Researcher: What surface does this antibody Fv cover on its target, large ribosomal subunit protein bL27 from Candidatus Roizmanbacteria? These are the starting sequences.

Target: MAHTKSQKAAKGNKDSQSKRLGIKLYGGETARAGNVIVRQRGMTFKSGVGTYLSKDYTLHAEVDGEVQYITKRGRKYVTVSTPK

Starting binder: VH: EVQLQESGPSLVKPSQTLSLTCSVTGDSVDNDMWSWIRKFPGNKLEYMGYIFFGEFLAYHPSLKSRISITRDTSKNQHYLQLSSVTTEDTATYYCANGPLLYWGEGTLVTVSA VL: DIVLTQSPATLSVTPGDSVSLSCRASQSVGSKLHWYQQKSHESPRLLIKYATTLESGIPSRFSGSGSGTDFTLSINSVETEDFGMYFCQQLKDETFTFGGGTKLEIK

Predicted starting complex, target first:
Amino acid sequence: MAHTKSQKAAKGNKDSQSKRLGIKLYGGETARAGNVIVRQRGMTFKSGVGTYLSKDYTLHAEVDGEVQYITKRGRKYVTVSTPK
Amino acid sequence: EVQLQESGPSLVKPSQTLSLTCSVTGDSVDNDMWSWIRKFPGNKLEYMGYIFFGEFLAYHPSLKSRISITRDTSKNQHYLQLSSVTTEDTATYYCANGPLLYWGEGTLVTVSA
Amino acid sequence: DIVLTQSPATLSVTPGDSVSLSCRASQSVGSKLHWYQQKSHESPRLLIKYATTLESGIPSRFSGSGSGTDFTLSINSVETEDFGMYFCQQLKDETFTFGGGTKLEIK
């Protein structure tokens, strides 16, 4: 498994390709597996079904599907719903 | 259903700060996206910026030095402040929920000496 | 900046005509394009989301097509309530830029 923060999140042309923090896919948009959904500095949005967090707190789609932003018991999540 | 209502002055003098309030019912200003848009004379629309889930802000680059979008969860309101206004800031100002669905009725703001 | 160019600026038609309104982006926006209608003295109303998806409650005579840089809003058999302004909006980047609009007016 990866041992450093830069090995997974910083590979390639980080300096020339750095992305601003923010929402990259909004609710109702279609995602493909691996797509960045949210770039965040902390866990403002937690990983829900169909998503995963990287070490830098970026949320990615784990599967193809539709992005949803939900609040559950005061906690904010991003989910990706697979097609039926 | 989400409902939005803009309020604030209809006349502002040049160099002053324009301050508008959007009152929201039917959802929390800490959830979803809350936006400000303006329509200039001549039917041109400009997306000014948003606050998303109370955390993420985005501003139109041409306004970035003059614009502030904030919210007050206890009043369930979000606010637009635009500093150093000129007559070119005369427009109808709308607040909106999401990039898509619900717009307020809009409020005309005239900037005039 | 992503610039959206709408054409024509004004389109004069008789009710019953079918029309197409164009929106062209200066760079690809994929499918991240919305269409709005604004009638006199009203707030804008969403018609089409993500280039092709008809918003709930919008008449089926409206349809959207295109992807990338070239997008079309089509109205089959224009009705008298359809006259007004039409705007496209890109959602590719966070500037969410609008096009300059097309005025649909009675001939």

Modeller: It covers several loops and neighbouring strands, where exposed hydrophobic side chains lie among charged ones. Every structure and binding effect here comes from prediction, not measurement. Numbering runs sequentially along each chain, and binder residues are marked VH or VL.

At the start, VH Phe52, Phe53 and Phe56 in CDR-H2 cover a patch including target Ile23, Val38, Phe45 and Tyr69. VH Met33, VH Tyr50 and VL Phe96 surround target Tyr26, while VL Lys32 pairs with target Glu29.

Researcher: How does the first step, VH Phe53 to Gly, Leu100 to Phe and Leu101 to Ala, alter the predicted interaction?

Modeller: It is enhanced, and this design becomes the incumbent. VH Gly53 gives up the ring's packing against target Phe45, Tyr69 and Lys76, but the binder shifts, so VH Asp32 forms a salt bridge with target Lys76 and VH Glu55 hydrogen-bonds to target Thr44. Neither CDR-H3 position makes lasting contact, and no single mutation can take the credit.

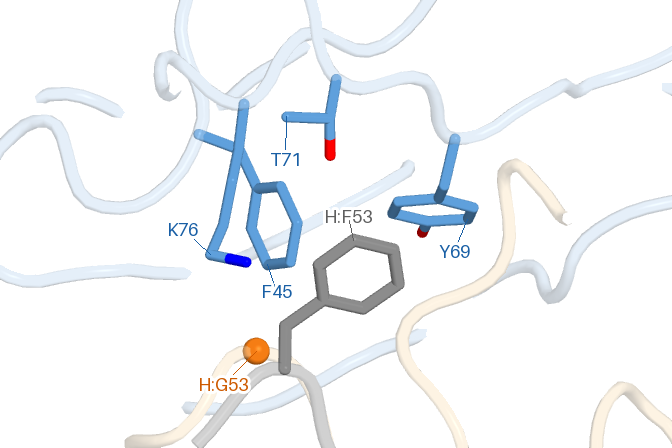
VH Phe53 to Gly near target Phe45, Tyr69 and Lys76, with the old side chain gray, the new one orange and target residues blue. In every panel, a dashed line is a polar contact in that particular model; the discussion ignores those that don't recur across predictions.

Researcher: Is VL Leu91 to Val predicted to harm or help the complex?

Modeller: To harm it greatly, so the incumbent stays. This CDR-L3 leucine only grazes target Tyr26, yet with valine the binder has no reliable placement. So light a contact hardly explains that; leucine may support the surrounding loops.

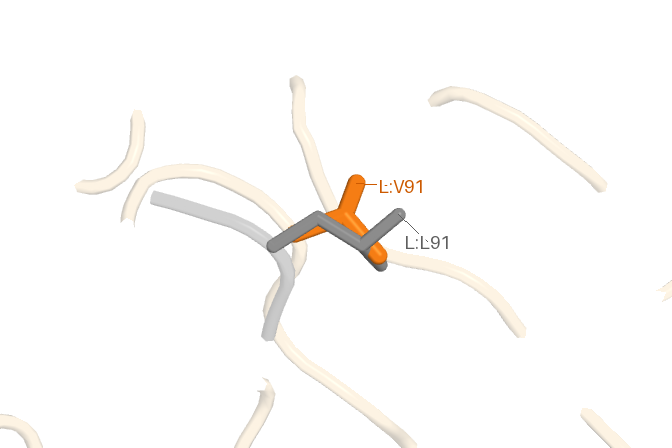
VL Leu91 to Val, overlaid on the earlier pose, with no target residue close enough to draw.

Researcher: With VH Asp30 to Glu, Gly53 to Ser and Phe56 to Trp, would the modelled binder hold more firmly?

Modeller: No, less firmly, and the mutations are dropped. VH Ser53 gains packing on target Phe45 and Lys76, but VH Glu30 leaves target Ile70, and the bulkier VH Trp56 loses target Thr44. The shifted binder also loses the VH Asp32 salt bridge and the hydrogen bond from VH Tyr50 to target Tyr26, which may outweigh the gains.

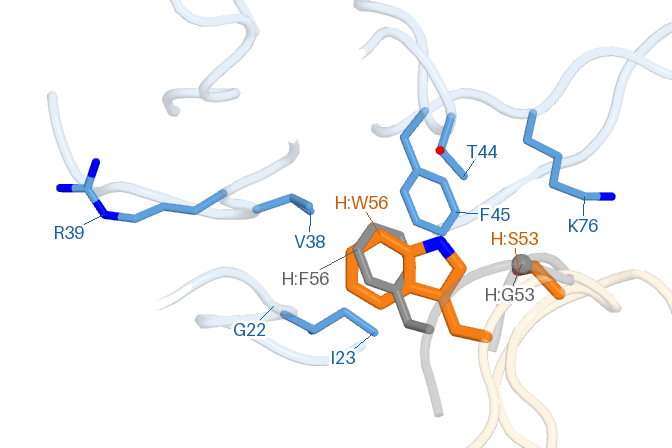
VH Phe56 to Trp and Gly53 to Ser near target Ile23, Val38, Phe45 and Lys76.

Researcher: Does VH Gly53 to Phe with VL Glu55 to Met improve predicted affinity?

Modeller: No, it drops, and the incumbent stands. The ring regains target Phe45, Tyr69 and Lys76, but the VH Asp32 salt bridge and the hydrogen bond from VH Glu55 to target Thr44 disappear. VL position 55, in CDR-L2, has no stable contact either way. Either mutation could be responsible.

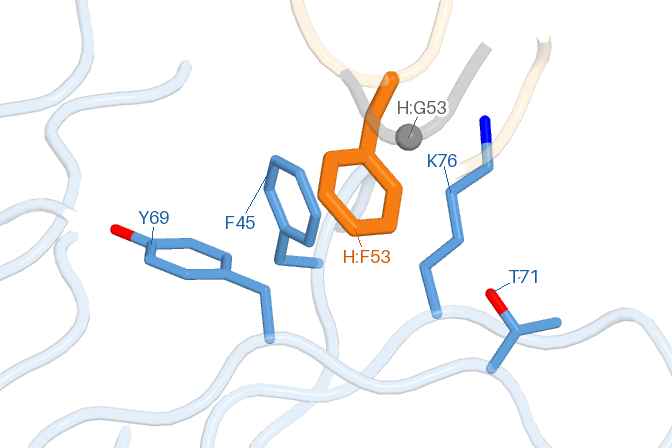
VH Gly53 to Phe beside target Phe45, Tyr69 and Lys76.

Researcher: How do VH Asp32 to Asn, VL Tyr50 to Met and VL Glu94 to Ser alter the computed interaction?

Modeller: It is sharply diminished, so none is kept. No dependable pose emerges, but asparagine lacks the charge that pairs with target Lys76, and methionine lacks the hydroxyl available to bond with the target Gly27 backbone. VL Glu94 only brushes target Tyr26 in the incumbent.

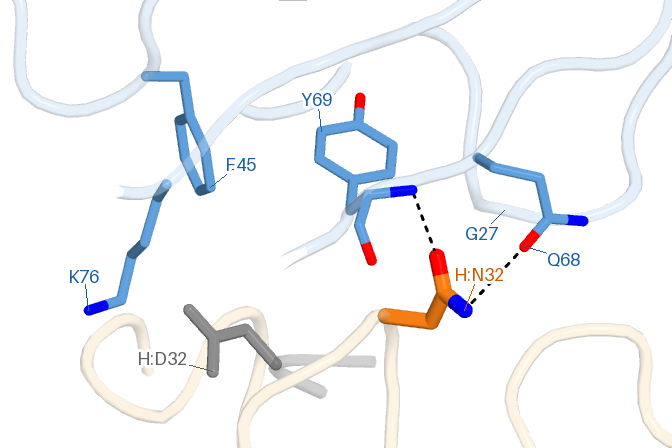
VH Asp32 to Asn near target Phe45, Tyr69 and Lys76.

Researcher: Is VH Phe56 to Val harmful or helpful in the prediction?

Modeller: Very harmful, and it is discarded. The phenylalanine spans target Gly22, Ile23, Val38, Gln40, Thr44 and Phe45. With valine the docking becomes uncertain, probably because so short a side chain cannot cover that broad surface.

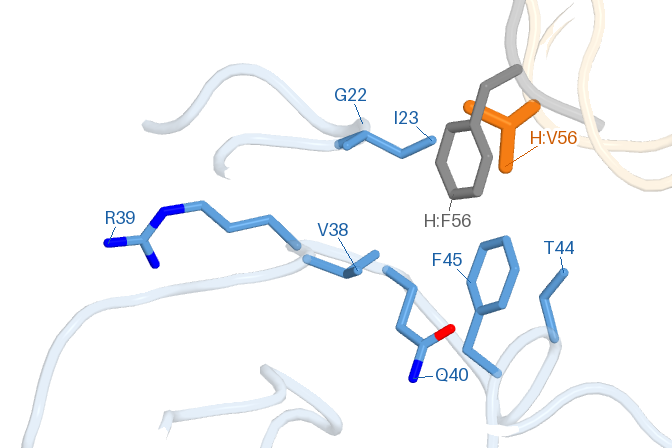
VH Phe56 to Val near target Gly22, Ile23, Val38 and Phe45.

Researcher: Would VH Asp30 to Asn with VL Lys32 to Ile give a firmer predicted hold?

Modeller: No, a far weaker one, and the incumbent remains. VH Asp30 rests against target Ile70, and VL Lys32 in CDR-L1 forms a salt bridge with target Glu29. The variant cannot be placed confidently. Putting a hydrocarbon where that acid's partner sits is a plausible cause, though it is not isolated.

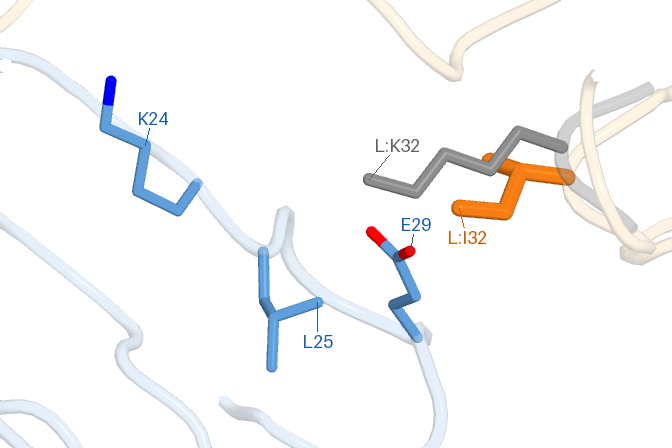
VL Lys32 to Ile, overlaid on the earlier pose, near target Lys24, Leu25 and Glu29.

Researcher: Do VH Asp30 to Tyr, VH Asp32 to Lys and VL Tyr50 to His improve computed affinity?

Modeller: No, it falls steeply, and all are rejected. Without a trustworthy pose I can only infer causes: VH Lys32 may repel target Lys76, and the shorter VL His50 may miss target Gly27. VH Tyr30 also adds bulk beside target Ile70.

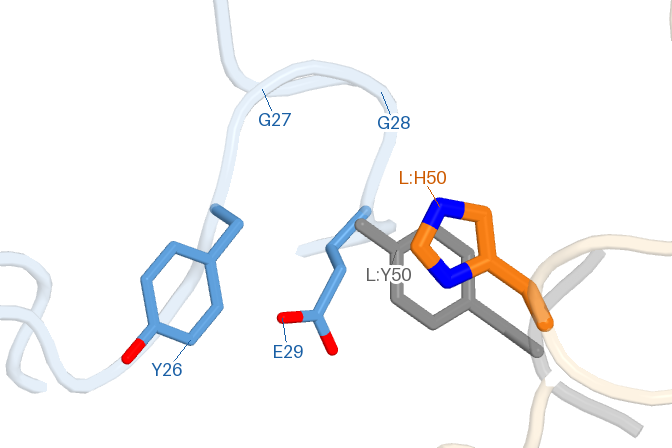
VL Tyr50 to His near target Gly27, Gly28 and Glu29.

Researcher: How do VH Ala58 to Ser, VH Pro99 to Val and VL Val29 to Ile alter the modelled interaction?

Modeller: It is enhanced, giving a new incumbent. In CDR-H3, VH Pro99 lies against target Gly27, whereas valine packs on target Tyr26, which also gains a hydrogen bond from VL Glu94. Enclosing that ring more fully may help. The other two positions stay clear of the target, but indirect contributions remain possible.

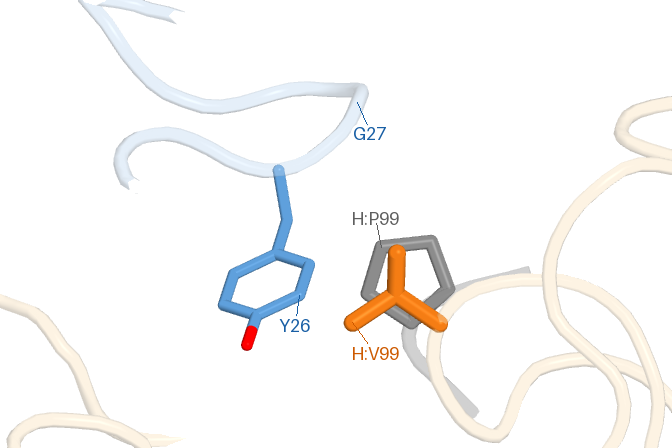
VH Pro99 to Val beside target Tyr26 and Gly27.

Researcher: Are VH Phe52 to Ile, VL Tyr50 to Arg and VL Phe96 to Met predicted to harm or help?

Modeller: To harm severely, so they are dropped. Three aromatic rings go at once, and no convincing pose remains. In the incumbent, VH Phe52 touches target Ile23, Tyr26, Phe45 and Tyr69, VL Phe96 touches target Tyr26, and VL Tyr50 covers target Gly28 and Glu29. Their shares in the loss cannot be separated.

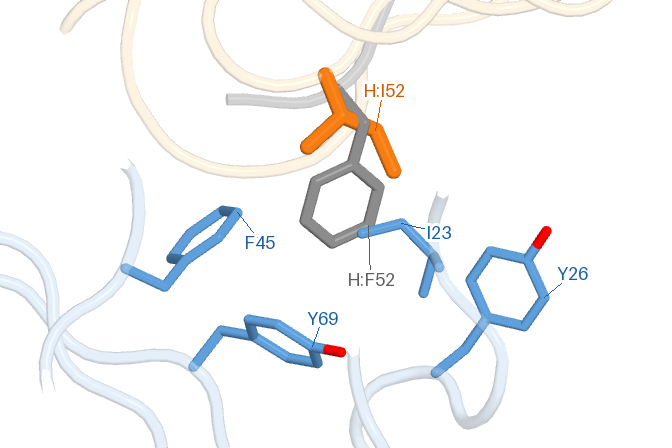
VH Phe52 to Ile, overlaid on the earlier pose, among target Ile23, Tyr26, Phe45 and Tyr69.

Researcher: With VH Phe52 to Leu alone, would the predicted hold be firmer?

Modeller: No, much weaker, and the incumbent stays. Leucine keeps target Ile23, Phe45 and Tyr69 but misses Tyr26. The binder shifts, and VH Tyr50 loses its hydrogen bond to that tyrosine. Hydrophobicity alone seems insufficient without the ring's reach.

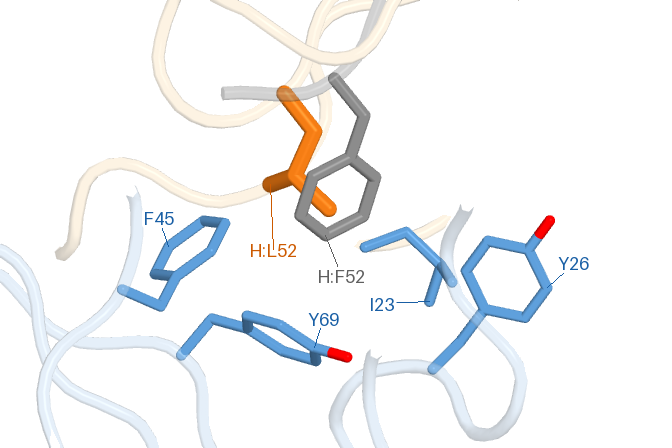
VH Phe52 to Leu among target Ile23, Tyr26, Phe45 and Tyr69.

Researcher: Does VH Gly53 to Phe on its own improve predicted affinity?

Modeller: Yes, and this becomes the incumbent. Where glycine scarcely meets the target, phenylalanine packs on target Phe45, Tyr69 and Lys76, with a backbone hydrogen bond to Lys76. VH Glu55 trades its bond to target Thr44 for a salt bridge with that lysine. The same mutation loses in step four, but with VL Met55 and before step nine's changes, so its value appears to depend on context.

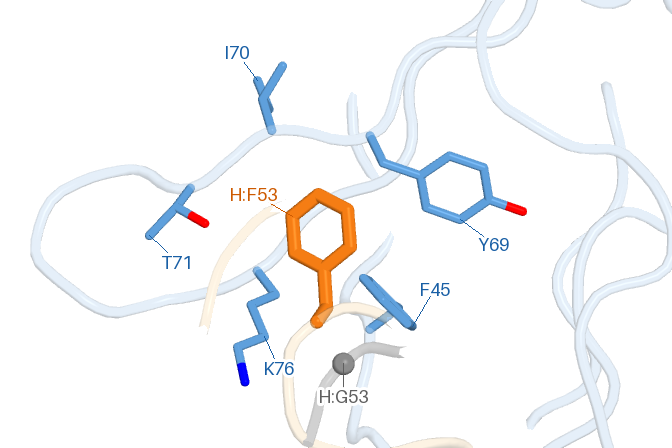
VH Gly53 to Phe near target Phe45, Tyr69, Thr71 and Lys76.

Researcher: How do VH Phe52 to Leu and Phe53 to Ser alter the computed interaction?

Modeller: It is diminished, and both phenylalanines stay. VH Leu52 loses target Tyr26 and Tyr69, while VH Ser53 merely skims target Thr44. VH Tyr50 lets go of target Tyr26 and VH Asn31 of target Thr71, suggesting that these rings help position their neighbours.

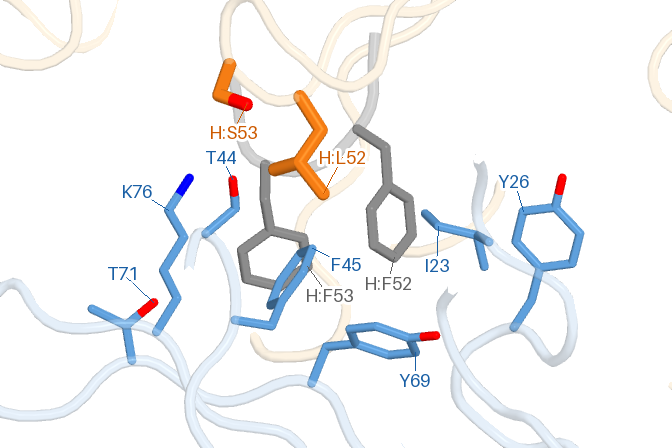
VH Phe52 to Leu and Phe53 to Ser near target Tyr26, Phe45, Tyr69 and Lys76.

Researcher: Is VH Asn31 to Phe with VL Tyr50 to Asp harmful or helpful to the modelled complex?

Modeller: Strongly harmful, so neither is kept. The binder's position becomes uncertain. Phenylalanine's side chain cannot replace the hydrogen bond from VH Asn31 to target Thr71, and VL Asp50 would put a negative charge near target Glu29. Either could matter.

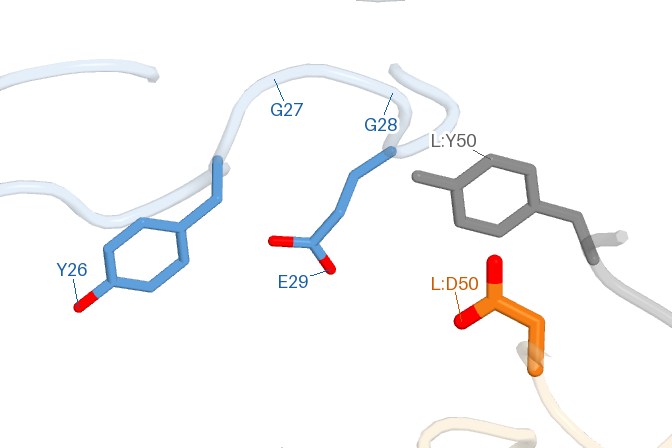
VL Tyr50 to Asp near target Gly27, Gly28 and Glu29.

Researcher: With VL Leu33 to Phe and Thr95 to Ser, would the predicted hold be firmer?

Modeller: Yes, firmer, and both enter the incumbent. Neither position, in CDR-L1 and CDR-L3 respectively, touches the target consistently before or after, so the contacts do not explain the gain.

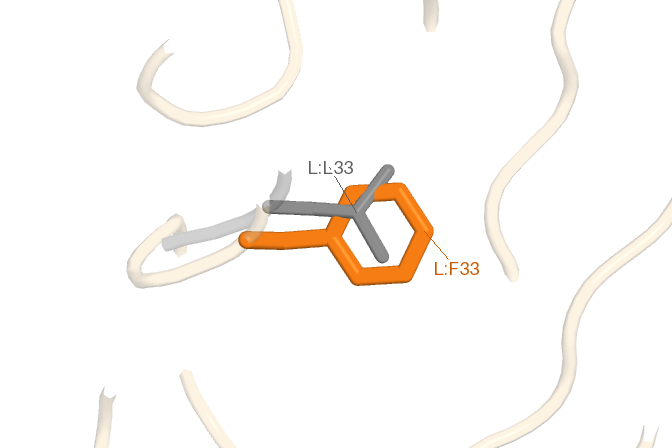
VL Leu33 to Phe, with no target residue close enough to draw.

Researcher: Which design is best overall, and what does this target want?

Modeller: That last incumbent is best, with a confidently modelled interface and predicted binding far better than at the start. It carries VH Ser58, Val99, Phe100 and Ala101, plus VL Ile29, Phe33 and Ser95.

Final binder: VH: EVQLQESGPSLVKPSQTLSLTCSVTGDSVDNDMWSWIRKFPGNKLEYMGYIFFGEFLSYHPSLKSRISITRDTSKNQHYLQLSSVTTEDTATYYCANGVFAYWGEGTLVTVSA VL: DIVLTQSPATLSVTPGDSVSLSCRASQSIGSKFHWYQQKSHESPRLLIKYATTLESGIPSRFSGSGSGTDFTLSINSVETEDFGMYFCQQLKDESFTFGGGTKLEIK

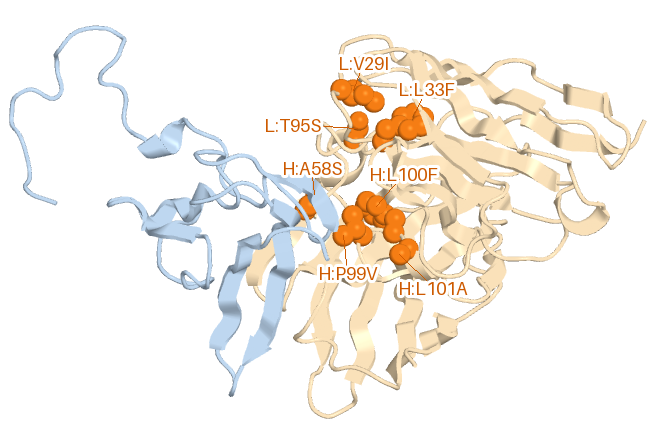
The final complex, with the target pale blue, the binder pale orange and side chains that differ from the start as orange spheres.

Modeller: The predictions favor phenylalanines at VH 52 and 56 over the target's Ile23 and Phe45 patch, and, in this background, another at VH 53 against target Tyr69 and Lys76. They favor enclosing target Tyr26 with hydrophobic VH Met33, VH Val99 and VL Phe96, plus a hydrogen bond from VH Tyr50.

Around that core, the best design pairs VL Lys32 with target Glu29 and VH Glu55 with target Lys76, and hydrogen-bonds VH Asn31 to target Thr71 and VL Tyr50 to the target Gly27 backbone. Every replacement of VL Tyr50 fares badly, though always alongside other mutations.

The clearest things to avoid are smaller aliphatic side chains at VH 52 or 56 and valine at VL 91. Less certainly, the predictions also disfavor like charges facing target Glu29 or Lys76.